The starting design was a 79-residue minibinder that sat edge to edge with a strand of its target, the S4 RNA-binding domain of small ribosomal subunit protein uS4 from Methanocorpusculum labreanum. All structures and outcomes described here were computed, and none was checked by experiment.

Target sequence: RRLQTIVYRKGLARSPKQARQLITHGHIAINGQRVSVPSYMVSIAEEAGIMYYATSSLGDEANGERQRIMNQR

Starting binder: SMEMIERLLRELAIKYPNYEFRVEPADENERRLIVYRRDKNASPDEPGGGLRPFLVISSPKDIRKAIVFADMILSLFEQ

The predicted pose of the binder on its target:
Amino acid sequence: RRLQTIVYRKGLARSPKQARQLITHGHIAINGQRVSVPSYMVSIAEEAGIMYYATSSLGDEANGERQRIMNQR
Amino acid sequence: SMEMIERLLRELAIKYPNYEFRVEPADENERRLIVYRRDKNASPDEPGGGLRPFLVISSPKDIRKAIVFADMILSLFEQ
């Protein structure tokens, strides 16, 4: 199953298009490892480890991460 | 300090009881915050007690900022 489909199905994204954007922008990780390829084939074991990824940095970068996360709602 | 970090994590766990928090090493001299969310549909007998990985925050400069950032993110998800 493609990572894009699973991200959408698990409710981490509101649409398949948003799921693709989250992945390509580096906001999705599998077991703590960023995966930025929407067509990545996810094993059953890997599905449980899919999570959001964010970087906590000072200044505009931290604010930008908050805005990207908020845009999922 | 480690004592302050532990206190902040305990405060987060009290504020967000459906979540658990772990600080892990990422690379040499770097740490990251792992946020787990309890799946209300999970059996209490399954491994991990139903806690699922939800969010990982990389914090190369200061893990306390990752804790603050997690609080901000969860407050928005839990409105």
């Amino acid at each position: 199953r493609r990572l894009q489909t699973i991200v959408y199905r698990k409710g981490l994204a509101r649409s398949p298009k948003q799921a693709r954007q989250l992945i390509t922008h580096g906001h999705i990780a599998i077991n703590g490892q960023r995966v930025s390829v929407p067509s990545y084939m996810v094993s059953i074991a890997e599905e449980a480890g899919i999570m959001y990824y964010a970087t906590s940095s000072l200044g505009d970068e931290a604010n930008g991460e908050r805005q990207r996360i908020m845009n999922q709602r | 300090s480690m004592e302050m970090i532990e206190r902040l994590l305990r405060e987060l766990a009290i504020k967000y009881p459906n979540y658990e928090f772990r600080v892990e090493p990422a690379d040499e001299n770097e740490r990251r915050l792992i946020v787990y969310r309890r799946d209300k549909n999970a059996s209490p007998d399954e491994p991990g007690g139903g806690l699922r990985p939800f969010l990982v925050i990389s914090s190369p400069k200061d893990i306390r900022k990752a804790i603050v950032f997690a609080d901000m993110i969860l407050s928005l998800f839990e409105q």

In the binder's third strand, F54, V56 and S58 formed backbone hydrogen bonds with target Y52, A54 and S56. Beside this pairing, the binder's second helix laid F69, M72, L76 and F77 across a partly charged surface that included target Y52, E65, R66 and M70. Each mutant was built on the best design so far, the incumbent, and judged against it.

The first mutant combined I57Y with L76A, and predicted binding was reduced. Binder I57 had rested against target A54 and S56, and binder L76 against target R66 and M70. The mutant could not be placed reliably, so crowding by the tyrosine and lost packing at the alanine were only possible explanations.

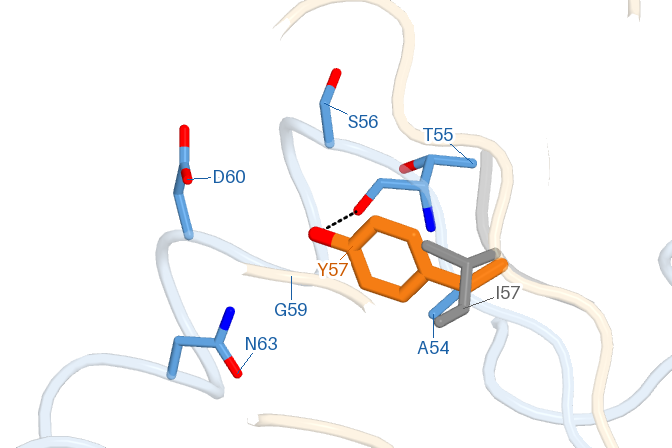
Binder I57Y near target A54, T55 and S56, with the old side chain in gray, the new in orange and target residues in blue. Dashes in these pictures mark polar contacts in a single prediction; the text goes by what most predictions agree on, which may be fewer bonds.

With the loop mutations E28P and P60S, predicted binding was essentially unchanged. Position 28 made no lasting contact in either form, and the serine gave up only the proline's glancing touch on target S56. The starting design was retained.

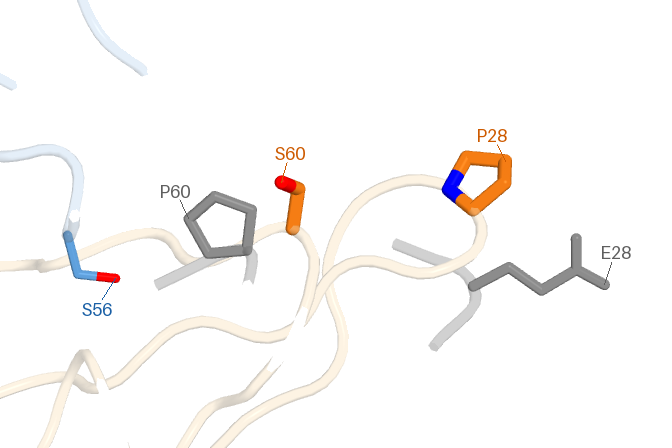
Binder P60S and E28P, shown with target S56.

The pair F54I and V56I was computed to be unfavorable. Both lay in the paired strand, where F54 had leaned on target Y52 and V56 on target M51 and Y53. Isoleucine generally suits strands, so side-chain fit may have been the difficulty, but no dependable pose emerged to show it.

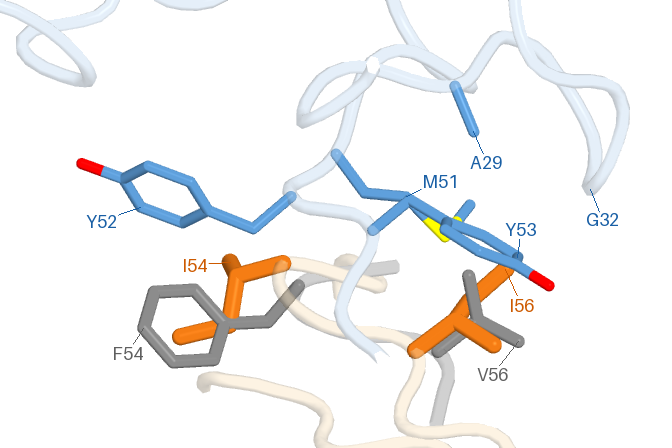
Binder V56I and F54I opposite target M51, Y52 and Y53.

For F54H with K65M, the predicted effect was negative. Histidine put a smaller, more polar ring where F54 had met target Y52. In the second helix, binder K65 had touched target L58 and hydrogen-bonded through its backbone to target S56. The mutant's placement was uncertain, and neither mutation could be singled out.

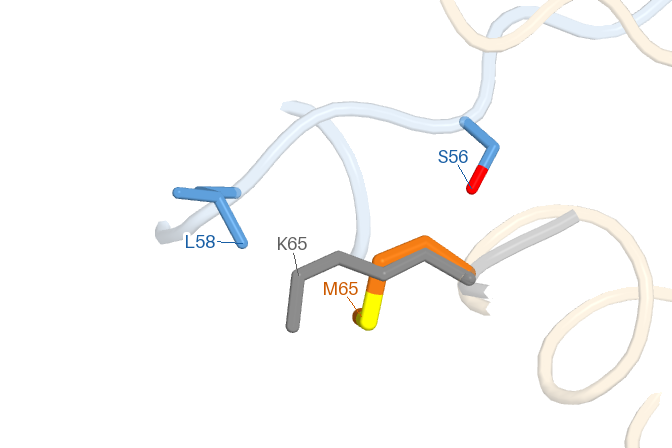
Binder K65M beside target S56 and L58, with the mutant overlaid on the earlier design's pose.

Next came I34Y and L76D, and predicted binding was improved. On the second strand, the tyrosine just reached target G32 and M51, where isoleucine had made no stable contact. On the helix, the aspartate kept leucine's contact with target M70 and replaced packing against target R66 with a salt bridge. Added reach and complementary charge could each have helped, and both mutations passed into the new incumbent.

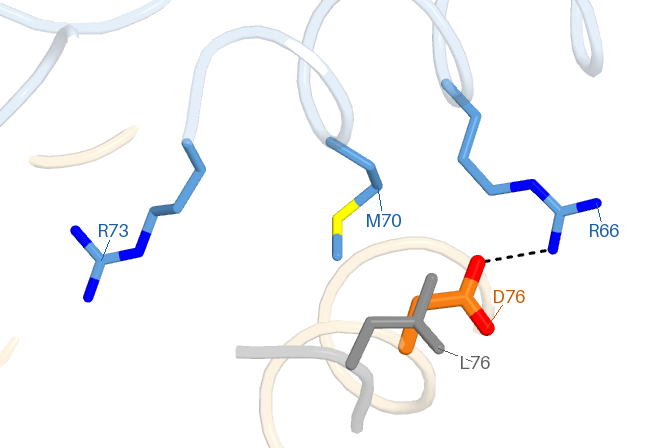
Binder L76D with target R66, M70 and R73.

Combining S59L with F77V had a strongly negative predicted effect. Binder S59, on the third strand, had only grazed target S56, whereas F77 on the helix had nestled against target Y52, M70 and R73. Valine probably could not span that patch, although without a trustworthy pose the leucine could not be excluded as the cause.

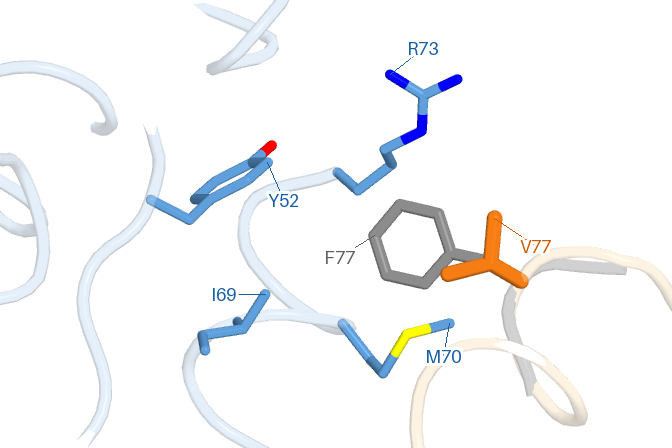
Binder F77V superimposed on the earlier design's pose, among target Y52, I69, M70 and R73.

The mutant carrying G48N and S59T was computed to be favorable and became the incumbent. Loop position 48 stayed clear of the target, and T59 brushed target S56 much as serine had. The backbones of binder K65 and A66 actually lost hydrogen bonds to that same residue, so the contacts did not explain the gain.

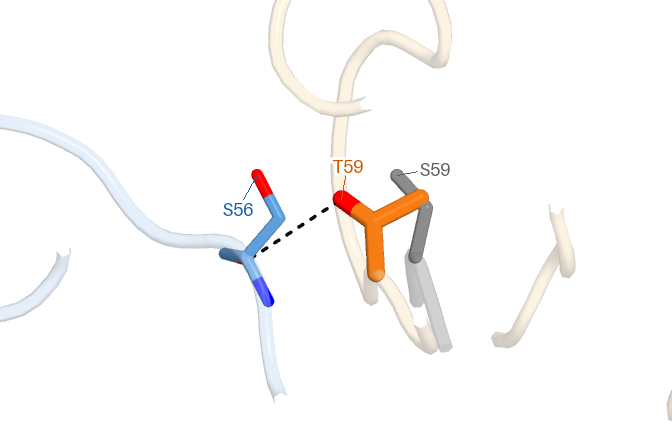
Binder S59T next to target S56.

When R32H and I57V were introduced, predicted binding was reduced. From the second strand, R32 had hydrogen-bonded to the backbone of target G32, which the shorter histidine scarcely reached. Binder V57 sat more firmly against target S56 than isoleucine had, while binder F69 lost its contact there. The missing hydrogen bond was one plausible cost.

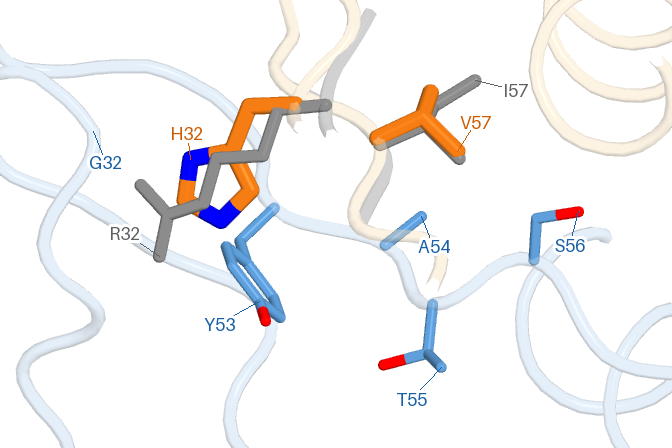
Binder I57V and R32H with target G32, A54 and S56.

Together, F54L and L55I were computed to be highly unfavorable. Both strand positions still lay against target Y52, and the backbone bond from position 54 survived. In the binder's helix, however, F77 came away from target Y52 while I73 picked up target I69. This suggested that the shapes of the strand's side chains influenced how the helix sat.

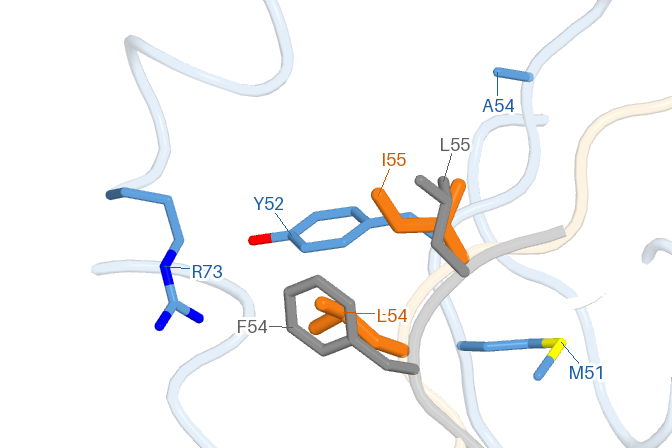
Binder F54L and L55I near target M51, Y52 and A54.

With A66F and D76S, predicted binding was sharply reduced. The serine lost aspartate's salt bridge and made only faint contact with target R66 and M70. Earlier in the same helix, F66 skimmed target S56 just as alanine had. A weaker hold at position 76, poorly accommodated bulk at 66, or both could have been responsible.

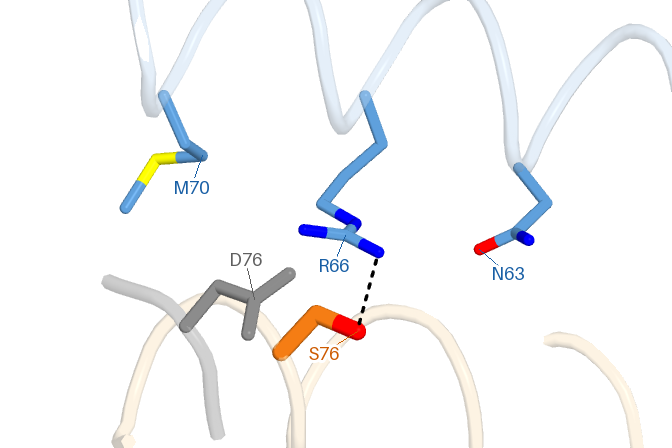
Binder D76S facing target N63, R66 and M70.

The helix mutations M72W and D76W left predicted binding about unchanged, and the incumbent stayed. Binder W72 lay against target R66 as methionine had, while W76 kept contact with target M70 but gave up the salt bridge. The charge pair was thus apparently replaceable, perhaps because large aromatic surfaces compensated for it.

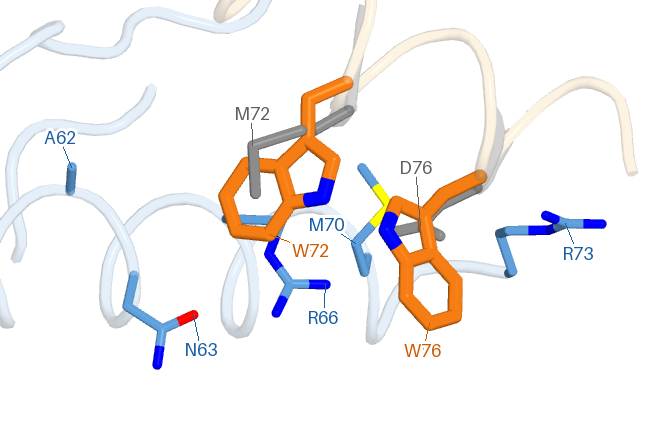
Binder D76W and M72W alongside target R66 and M70.

For D27S with F69K, the predicted effect was positive, and both were carried forward. Position 27, on the first strand, had no persistent contact before or after. Binder F69 had rested on target S56, A62 and R66. The lysine hydrogen-bonded to the backbone of target T55 and S57, lay along L58 and A62, and formed a salt bridge with E65. A flexible chain ending in an amine plausibly suited this polar site better than a phenyl ring. The paired strand also gained contacts, including a hydrogen bond from binder T59 to target S56, though binder F77 parted from target Y52.

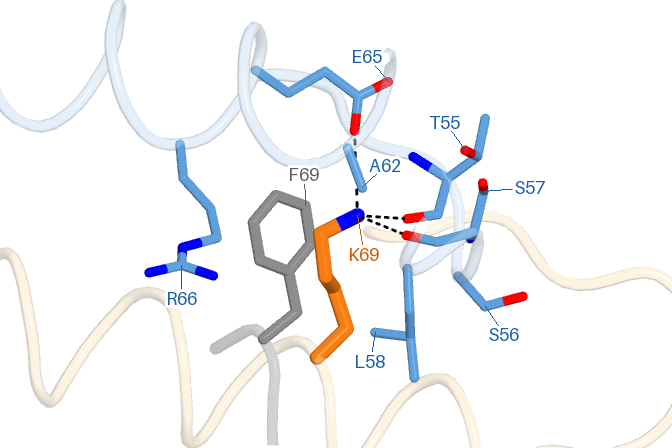
Binder F69K among target T55, S57, L58, A62 and E65.

Pairing M2I with the reversion Y34I was computed to be unfavorable. Position 2, in the first helix, remained off the interface. Binder Y34 had by now settled against target G32 and M51, and isoleucine lost those contacts. That pointed to a useful role for the tyrosine, although it was never changed alone.

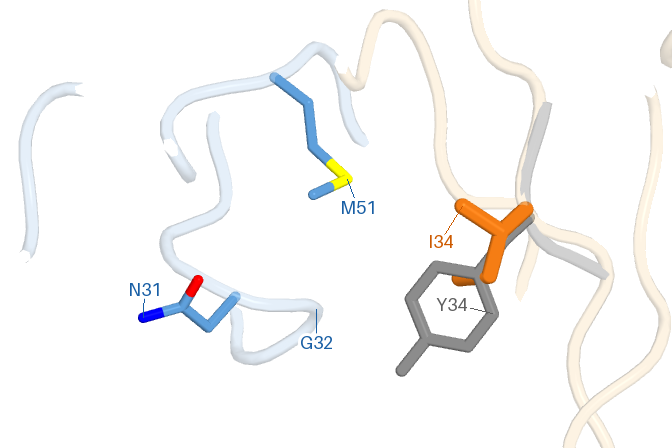
Binder Y34I near target N31, G32 and M51.

The mutations T59V and E78D reduced predicted binding. Valine resembles threonine in shape but lacks its hydroxyl, and it touched target S56 without the hydrogen bond. On the helix, D78 lost glutamate's marginal contact with target R73. Binder Y34 and V56 also left target G32, and binder K69 lost its bond to target S57, so the hydroxyl may have helped seat the wider interface.

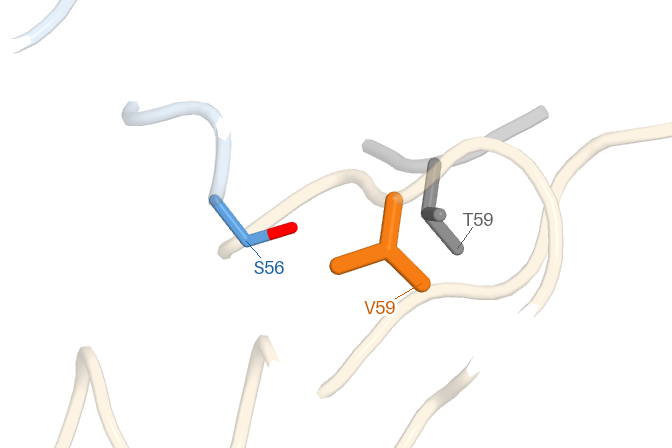
Binder T59V beside target S56.

With R32T and E78W, the predicted effect was strongly negative. Threonine lost both the packing and the hydrogen bond that arginine had made with target G32, probably for lack of reach. The tryptophan did not keep even glutamate's light touch on target R73. A new backbone hydrogen bond from binder S58 to target S56 was evidently too little compensation.

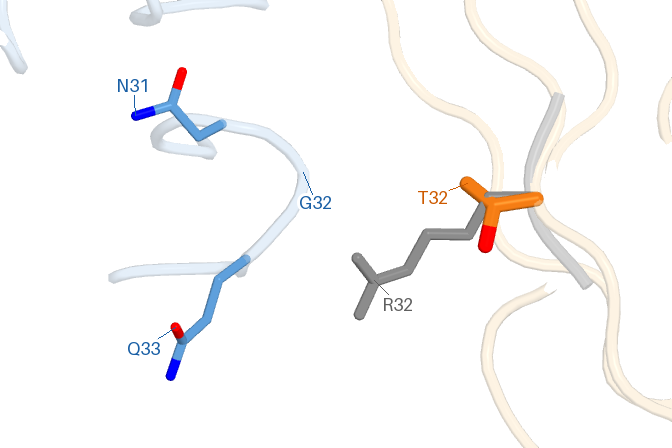
Binder R32T with target N31, G32 and Q33.

Introducing P25V and E46D improved predicted binding and gave a new incumbent. Neither position, in the first strand and a loop respectively, engaged the target before or after. Binder R32 moved its hydrogen bond from target G32 to Q33, binder K69 lost its salt bridge to target E65, and binder M72 left target R66. These shifts offered no clear reason for the improvement.

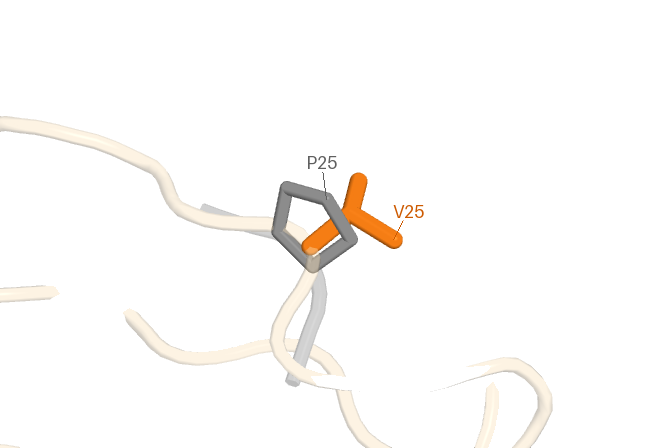
Binder P25V, with no target residue near enough to be drawn.

The combination of R32Y and L55I was computed to be very unfavorable. The tyrosine kept neither arginine's contact with target G32 nor its bond to Q33. Binder I55 still met target Y52 as leucine had, and binder S58 gained a hydrogen bond to target Y53. Losing the arginine was the visible cost, but L55I had now appeared in two heavily penalized mutants and may have contributed.

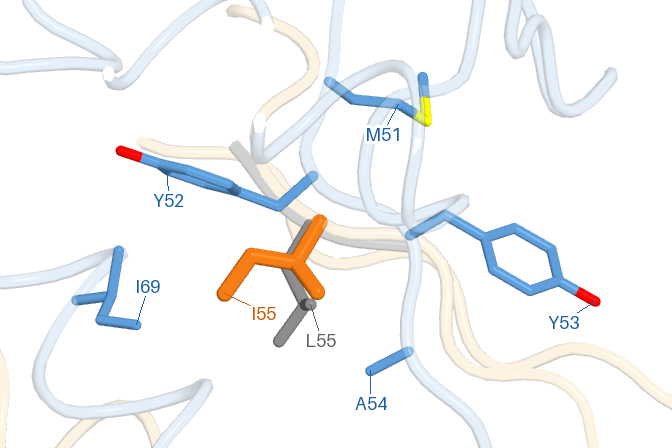
Binder L55I near target M51, Y52, Y53 and I69.

The best design overall therefore carried P25V, D27S, I34Y, E46D, G48N, S59T, F69K and L76D. Its predicted binding was greatly improved over the start, and its interface was modelled with confidence.

Final binder: SMEMIERLLRELAIKYPNYEFRVEVASENERRLYVYRRDKNASPDDPNGGLRPFLVISTPKDIRKAIVKADMILSDFEQ

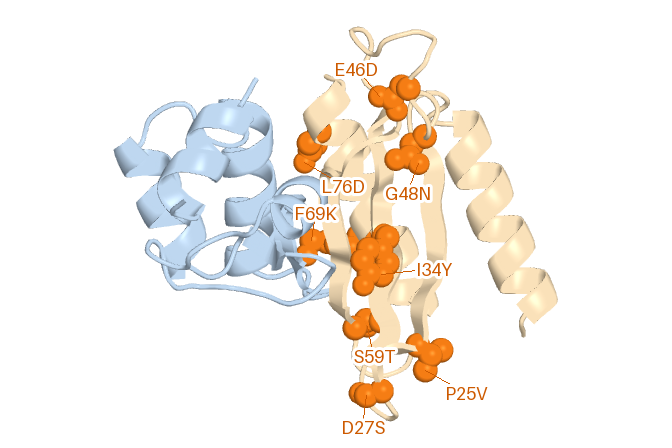
The whole final complex, with the target in pale blue, the binder in pale orange and side chains that differ from the start as orange spheres.

The predictions favored a binder whose strand paired through positions 54, 56 and 58 with target Y52, A54 and S56, keeping the hydrophobic run of F54, L55, V56 and I57. Around it they preferred a long hydrogen-bond donor, arginine, at 32, a tyrosine at 34 reaching target G32 and M51, and a threonine at 59 offering its hydroxyl to target S56. On the helix they favored lysine at 69, directed at the backbone of target T55 and S57, and phenylalanine at 77 against target M70. Aspartate at 76 was retained, but its salt bridge was not among the final contacts, and tryptophan served about equally well alongside W72.

The changes to avoid, according to the predictions, were reshaping the strand's hydrophobic side chains, replacing R32, making position 59 nonpolar, shrinking F77, and putting alanine or serine at 76. Because the mutations always came in pairs, each of these single-position preferences remained an inference.